Engineer: The target is an acyl carrier protein from Pseudonocardiaceae: MTREDLSAAVVEELAAELTLGEHQVADTDELTGLPGSGSVQLLRVAARLERRFDIEFSDQGLFEAKTVGELTALVAEGLSVRGGA

The starting antibody Fv, numbered sequentially along its heavy chain (HC) and light chain (LC), is: VH: DVQLQESGPSLVKPSQTLSLTCSVTGDSISSRAWSWIRKFPGNRLEYMGYVGNEDYTYYNPSLKSRISITRDTSKNQYYLDLNSVTTEDTATYYCANDRFDYWGQGTLVTVSA VL: DIVLTQSPATLSVTPGNSVSLSCRASQSIEDFFHWYQQKSHESPRLLIKYATRLASGIPSRFRGRGRGTRFRLSINSVETEDFGMYFCQQSYSHPVTFGGGTKLEIK

Analyst: All structures and binding outcomes here come from a prediction model, not from measurement.

Engineer: What does LC p.Tyr50Asp do?

Analyst: It is predicted to weaken binding greatly. In the parent, this CDR-L2 tyrosine rests against target Ser80, whereas the variant cannot be placed reliably. A short, charged aspartate probably cannot replace the ring's broad surface.

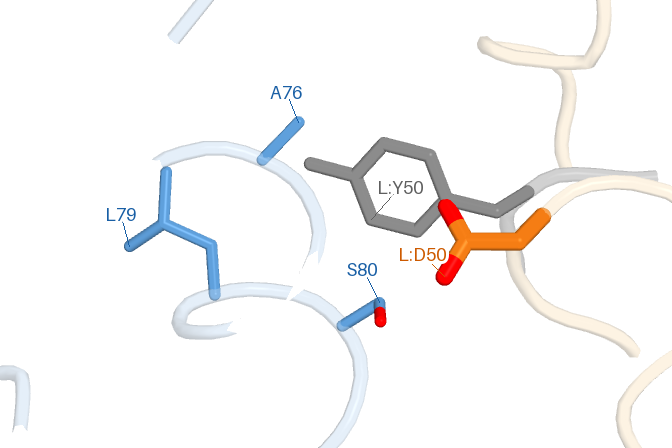
LC p.Tyr50Asp overlaid on the parent's pose, with the old side chain gray, the new one orange, and target Ala76, Leu79 and Ser80 blue. Throughout, dashed lines are the polar contacts of just the one model drawn; some don't hold up in repeat predictions, and the text doesn't count them.

Engineer: How about HC p.Ser31His with LC p.Ser93Tyr?

Analyst: That variant is a much poorer predicted binder. HC Ser31 in CDR-H1 has no consistent target contact, while LC Ser93 in CDR-L3 lies against target Glu4. With both enlarged, no dependable binding arrangement emerges. Crowding near Glu4 is plausible, but either mutation could be responsible.

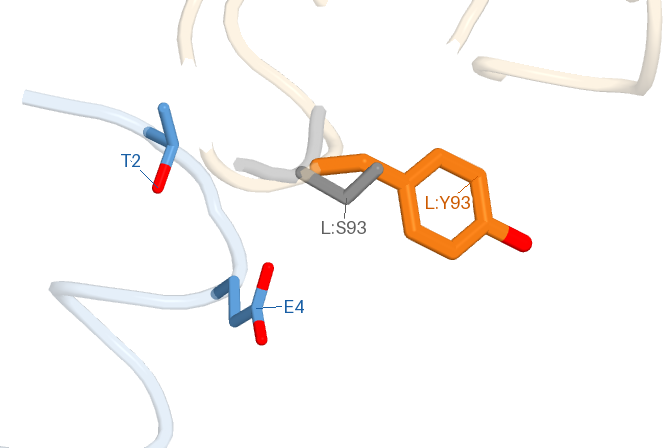
LC p.Ser93Tyr overlaid on the parent's pose, with target Thr2 and Glu4.

Engineer: And HC p.Asn53His?

Analyst: It is predicted to strengthen binding, and this variant becomes the parent. Neither residue at this CDR-H2 position touches the target consistently, so the contacts do not explain the gain.

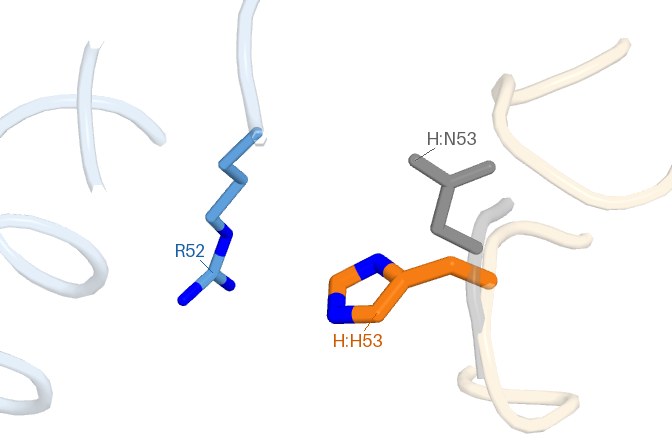
HC p.Asn53His with target Arg52, the earlier binder overlaid on the variant's pose.

Engineer: What happens with HC p.Arg99Lys and LC p.His94Arg?

Analyst: Together they are predicted to weaken binding sharply. In the parent, HC Arg99 in CDR-H3 hydrogen-bonds to the backbone of target Phe53 and Ala85 and contacts Gly84. LC His94 in CDR-L3 touches target Thr2 and hydrogen-bonds to Glu4 and Asp5. The variant's placement is uncertain. Arginine may be too long for the LC site, but its effect is not isolated.

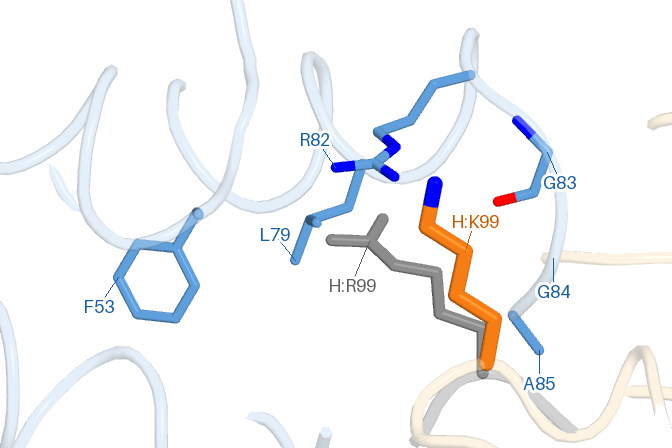
HC p.Arg99Lys overlaid on the parent's pose, with target Phe53, Leu79 and Arg82 through Ala85.

Engineer: What about HC p.Arg99Asn with LC p.His94Asn?

Analyst: This is a far better predicted binder and becomes the parent. LC Asn94 keeps the hydrogen bonds to target Glu4 and Asp5 and adds one to Thr2. HC Asn99 only grazes target Leu79 and Arg82, and HC Asp101 releases target Gly84. Meanwhile, HC Arg32 gains a backbone hydrogen bond with target Arg52 and contacts with Asp54 and Arg82. A compact amide may suit the target's polar N-terminus, and removing a positive charge near its Arg82 may also help, but the contributions cannot be separated.

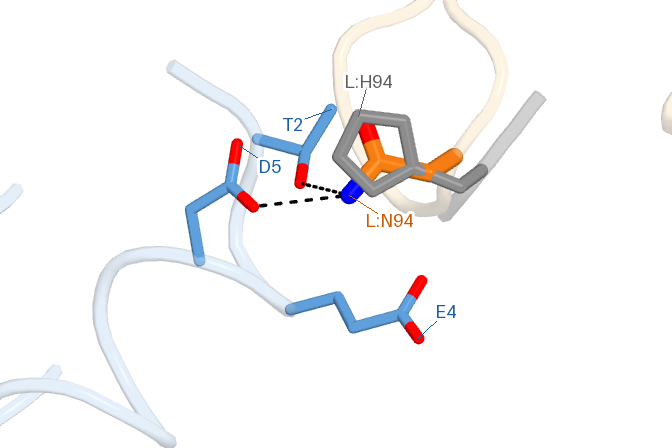
LC p.His94Asn with target Thr2, Glu4 and Asp5.

Engineer: How do LC p.Phe32Trp and LC p.Ser91Glu fare?

Analyst: The pair is predicted to weaken binding. LC Trp32 in CDR-L1 keeps the contacts with target Arg3 and Ala76 and also reaches Leu6. LC Glu91 in CDR-L3 meets target Thr2 and Arg3 as serine does. However, HC Arg32 trades its salt bridge with target Asp54 and backbone bond with Arg52 for contacts with Leu79. The extra bulk may shift the fit across both chains.

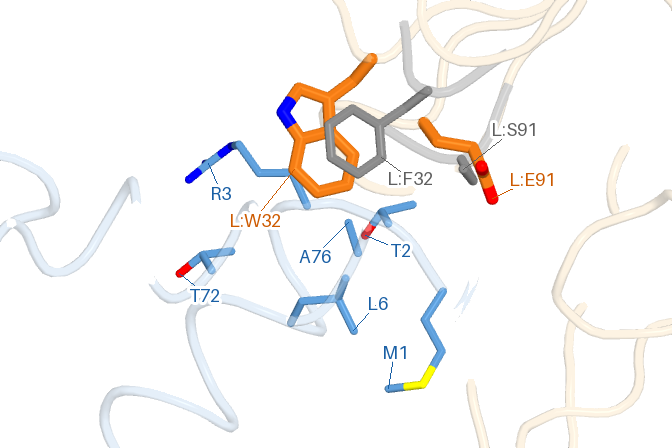
LC p.Phe32Trp and LC p.Ser91Glu with target Thr2, Arg3, Leu6 and Ala76.

Engineer: And LC p.Phe32Leu with LC p.Asn94Asp?

Analyst: They give a much poorer predicted binder. The parent's LC Phe32 lies against target Arg3 and Ala76, and LC Asn94 hydrogen-bonds to target Thr2 and Asp5. The variant has no trustworthy placement. Leucine offers less surface, and aspartate would bring negative charge beside target Glu4 and Asp5, so both could contribute.

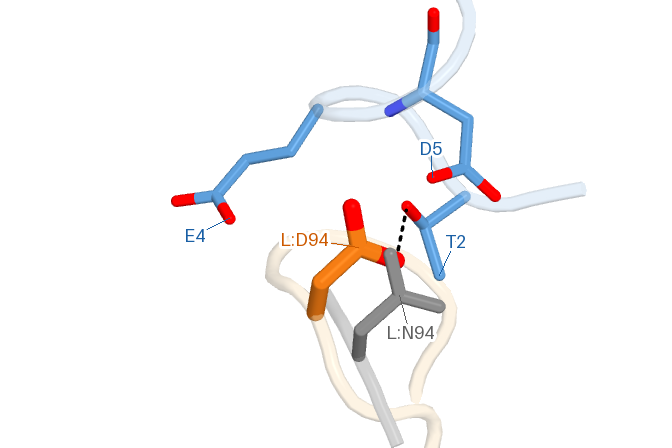
LC p.Asn94Asp with target Thr2, Glu4 and Asp5.

Engineer: What comes of HC p.His53Asp with HC p.Asn99Arg?

Analyst: Binding is predicted to weaken. HC His53 rests against target Arg52 in this parent, and aspartate loses that contact despite its complementary charge. HC Arg99 again reaches target Gly84 and Ala85 but sits near the positive Arg82, while HC Arg32 loses its backbone bond with target Arg52. Contacts at the target's very tip apparently do not compensate for these changes.

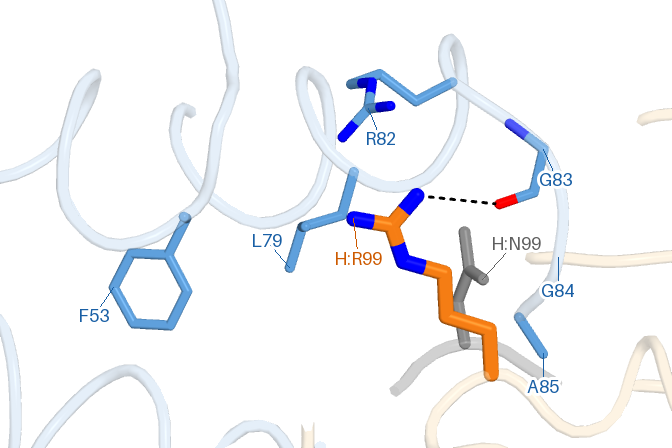
HC p.Asn99Arg with target Phe53, Leu79 and Arg82 through Ala85.

Engineer: What does HC p.Asp98Ser do?

Analyst: It is predicted to weaken binding severely. Serine at this CDR-H3 position keeps the contact and backbone hydrogen bond with target Met1 but loses the salt bridge to Arg82. The backbone bond between HC Arg32 and target Arg52 also disappears. The negative charge probably helps seat the heavy chain.

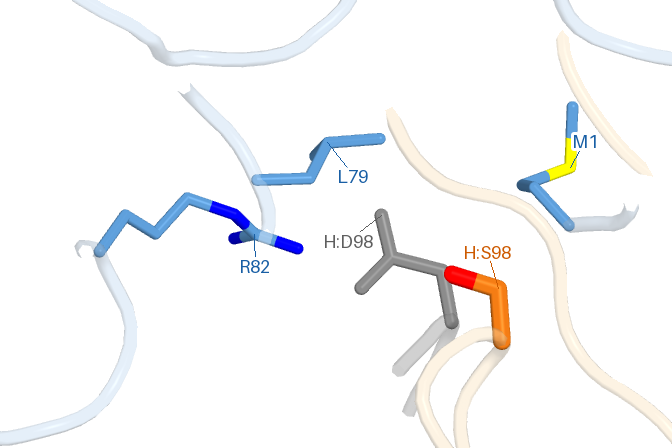
HC p.Asp98Ser with target Met1, Leu79 and Arg82.

Engineer: And LC p.Phe32Leu alone?

Analyst: The variant is a poorer predicted binder. Leucine still touches target Arg3 but no longer reaches Ala76. LC Lys49 and LC Arg53 each lose an interaction with target Ser80, and LC Tyr92 stops leaning on target Arg3. The phenyl ring seems to span two target helices and support its neighbours. The drop is smaller than when paired with LC p.Asn94Asp, suggesting that aspartate adds its own penalty.

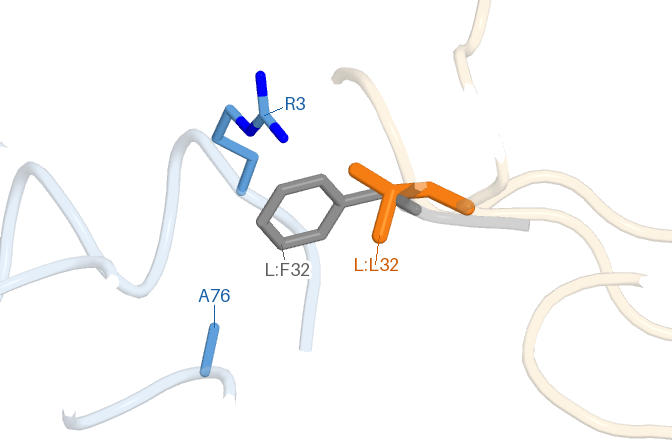
LC p.Phe32Leu with target Arg3 and Ala76.

Engineer: How about HC p.Asp98Asn with LC p.Phe32Tyr?

Analyst: This combination is predicted to weaken binding. LC Tyr32 preserves the contacts with target Arg3 and Ala76. HC Asn98 hydrogen-bonds to target Met1 but cannot form the Arg82 salt bridge, and HC Arg32 loses its links to target Arg52 and Asp54. The missing charge is the likelier cause, though tyrosine could contribute.

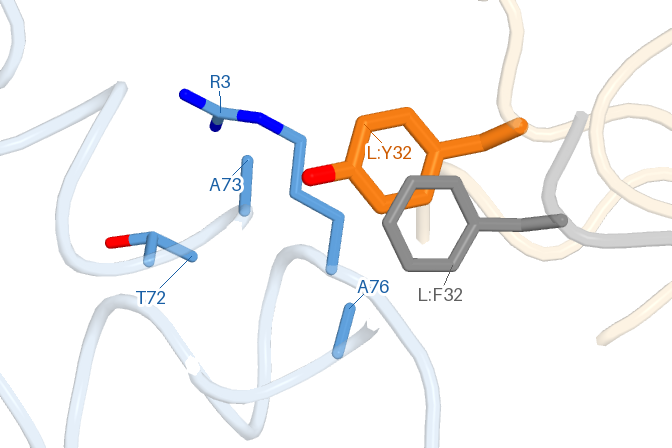
LC p.Phe32Tyr with target Arg3, Thr72, Ala73 and Ala76.

Engineer: What about HC p.His53Tyr?

Analyst: Predicted binding is about the same, so the parent keeps histidine. Tyrosine maintains the contact with target Arg52 and also touches and hydrogen-bonds to Arg51. These additions bring no evident benefit.

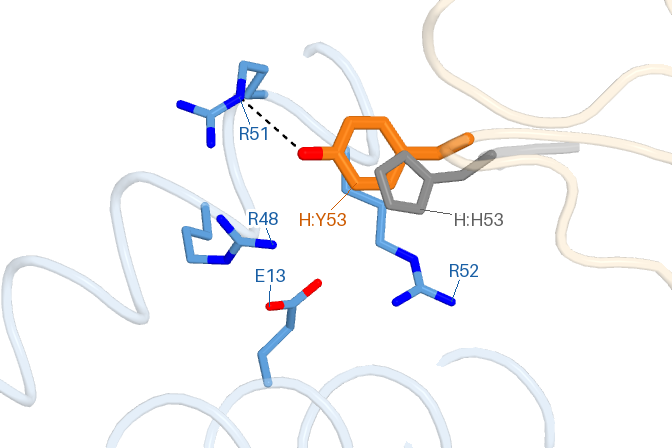
HC p.His53Tyr with target Glu13, Arg48, Arg51 and Arg52.

Engineer: And HC p.Tyr56Phe with HC p.Asn99Pro?

Analyst: The result is a poorer predicted binder. Without the hydroxyl, HC Phe56 in CDR-H2 loses the hydrogen bond to target Glu12 and only brushes Glu12 and Arg52. HC Pro99, like asparagine, skims target Leu79 and Arg82, but neighbouring HC Asp98 loses its salt bridge. Either the missing hydroxyl or proline's constraint on the loop could account for this.

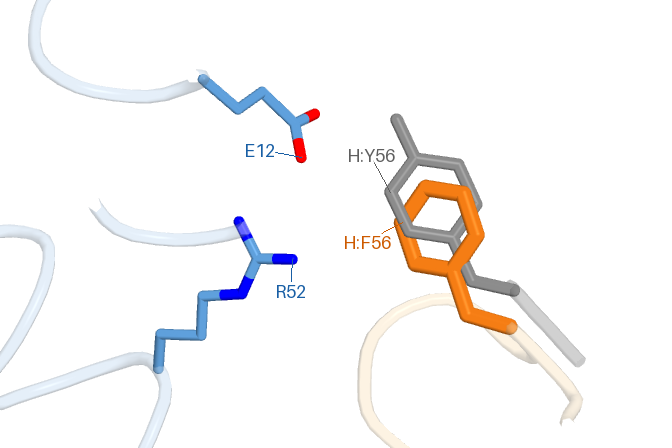
HC p.Tyr56Phe with target Glu12 and Arg52.

Engineer: What happens with HC p.Asp98Ala?

Analyst: It is predicted to weaken binding. As with serine, the contacts with target Met1 survive, while the Arg82 salt bridge and the backbone bond from HC Arg32 to target Arg52 are lost. That again points to the charge, although the contacts do not explain why alanine costs less than serine.

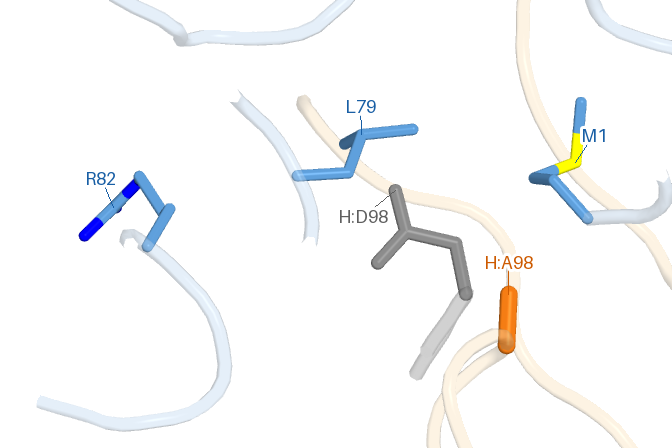
HC p.Asp98Ala with target Met1, Leu79 and Arg82.

Engineer: How does LC p.Tyr92Phe fare?

Analyst: It leaves predicted binding essentially unchanged and is not carried forward. The CDR-L3 ring still lies against target Arg3, and the backbone bond with Glu4 remains, though the one with Arg3 goes. The hydroxyl appears dispensable.

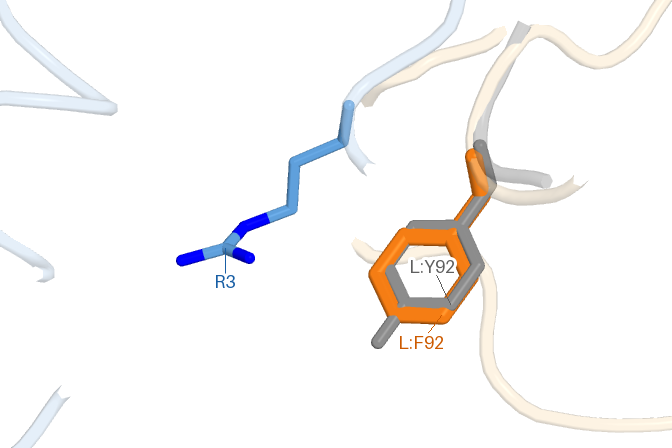
LC p.Tyr92Phe with target Arg3.

Engineer: What about HC p.Arg32Lys with LC p.Tyr92Trp?

Analyst: These mutations are predicted to strengthen binding, and both pass into the parent. HC Lys32 in CDR-H1 preserves the salt bridge with target Asp54, the backbone bond with Arg52 and the contact with the like-charged Arg82. LC Trp92 still rests on target Arg3 and keeps the backbone bonds with Arg3 and Glu4. Elsewhere, LC Ser91 loses touch with target Thr2, and HC Glu54 approaches target Glu12, another acid. These contacts do not explain the gain, and neither mutation can take sole credit.

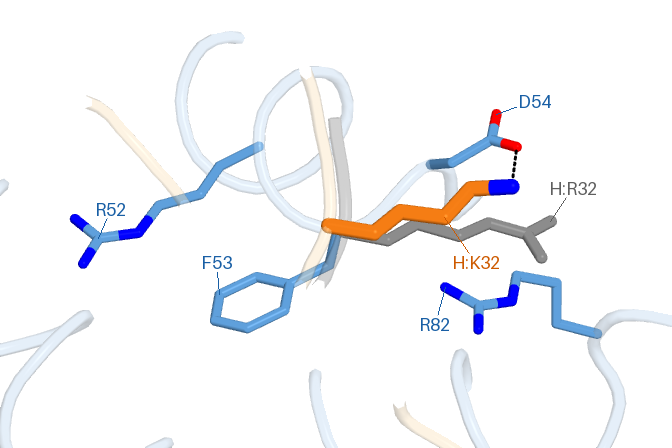
HC p.Arg32Lys with target Arg52, Phe53, Asp54 and Arg82.

Engineer: And HC p.Asp101Glu with LC p.Ser91Ala?

Analyst: The variant is a comparable predicted binder, and the parent stays. HC Asp101 in CDR-H3 hardly reaches target Arg82, and the longer glutamate merely grazes Arg82 and Gly83. LC Ala91 retains the backbone bond with target Arg3. HC Asn99 loses the hydrogen bond it makes to the backbone of target Leu79 in this parent, with no apparent net cost.

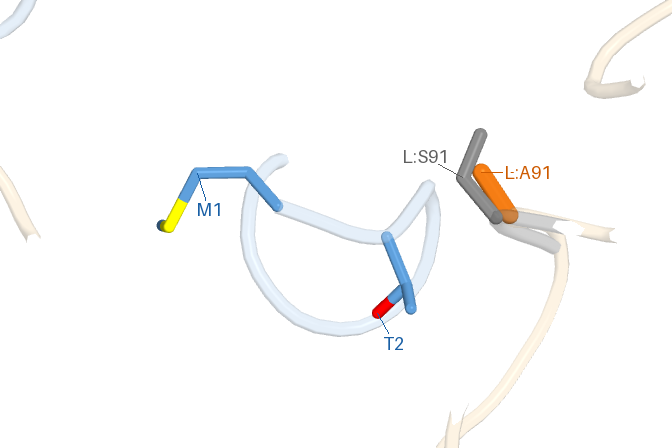
LC p.Ser91Ala in the paired variant, with target Met1 and Thr2.

Engineer: What does LC p.Ser91Ala do alone?

Analyst: Predicted binding holds level, so serine stays. The hydrogen bond with target Arg3 runs between backbones, which probably explains why alanine serves equally well.

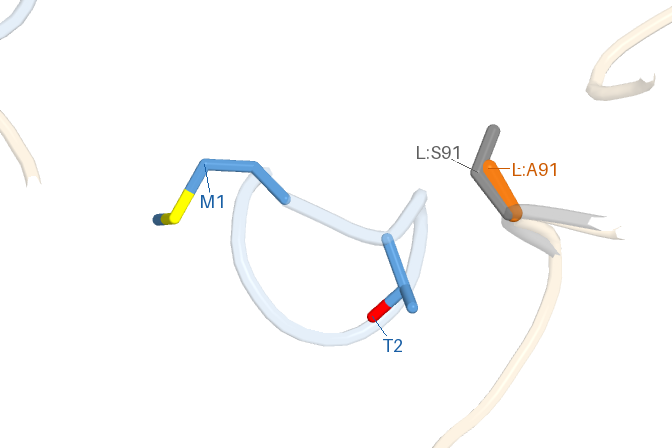
LC p.Ser91Ala with target Met1 and Thr2.

Engineer: Which design comes out best overall?

Analyst: The one carrying HC p.Arg32Lys, HC p.Asn53His, HC p.Arg99Asn, LC p.Tyr92Trp and LC p.His94Asn. It is a far better predicted binder than the start, with a confidently modelled interface. Its sequence is: VH: DVQLQESGPSLVKPSQTLSLTCSVTGDSISSKAWSWIRKFPGNRLEYMGYVGHEDYTYYNPSLKSRISITRDTSKNQYYLDLNSVTTEDTATYYCANDNFDYWGQGTLVTVSA VL: DIVLTQSPATLSVTPGNSVSLSCRASQSIEDFFHWYQQKSHESPRLLIKYATRLASGIPSRFRGRGRGTRFRLSINSVETEDFGMYFCQQSWSNPVTFGGGTKLEIK

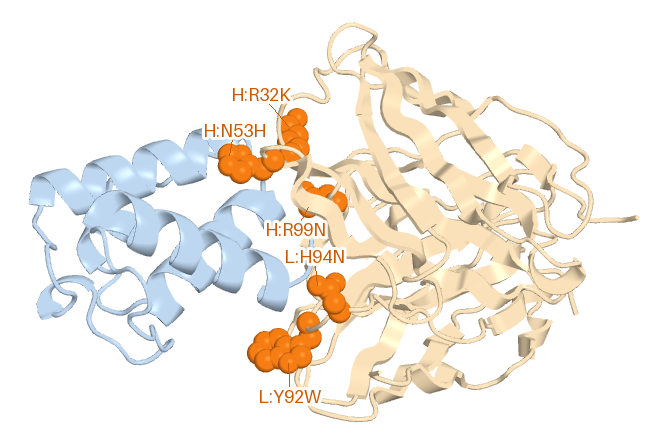
The whole final complex, with the target pale blue, the binder pale orange and side chains that differ from the start as orange spheres.

Engineer: So what does this target want from a binder?

Analyst: At the target's N-terminus, the predictions favor backbone hydrogen bonds from HC Asp98 and LC positions 91 and 92, plus a compact, neutral amide at LC 94 for target Thr2 and Asp5. LC 91 can be serine or alanine. Aromatic rings are favored at LC 92 against target Arg3, at LC 32 across target Arg3 and Ala76, and at LC 50 against target Ser80, to which LC Lys49 and LC Arg53 also hydrogen-bond.

On the heavy chain, the clearest predicted preference is for aspartate at 98, opposite target Arg82. The best design also pairs a positive HC Lys32 with target Asp54, sets a ring at HC 53 against target Arg52, offers the HC Tyr56 hydroxyl to target Glu12 and has a small, neutral asparagine at HC 99.

The predictions argue against neutralizing HC Asp98, shrinking LC Phe32 to leucine or putting aspartate at LC 50. With less certainty, because the mutations come in pairs, they also disfavor charged residues at LC 94, glutamate at LC 91, tyrosine at LC 93, and a positive side chain or proline at HC 99.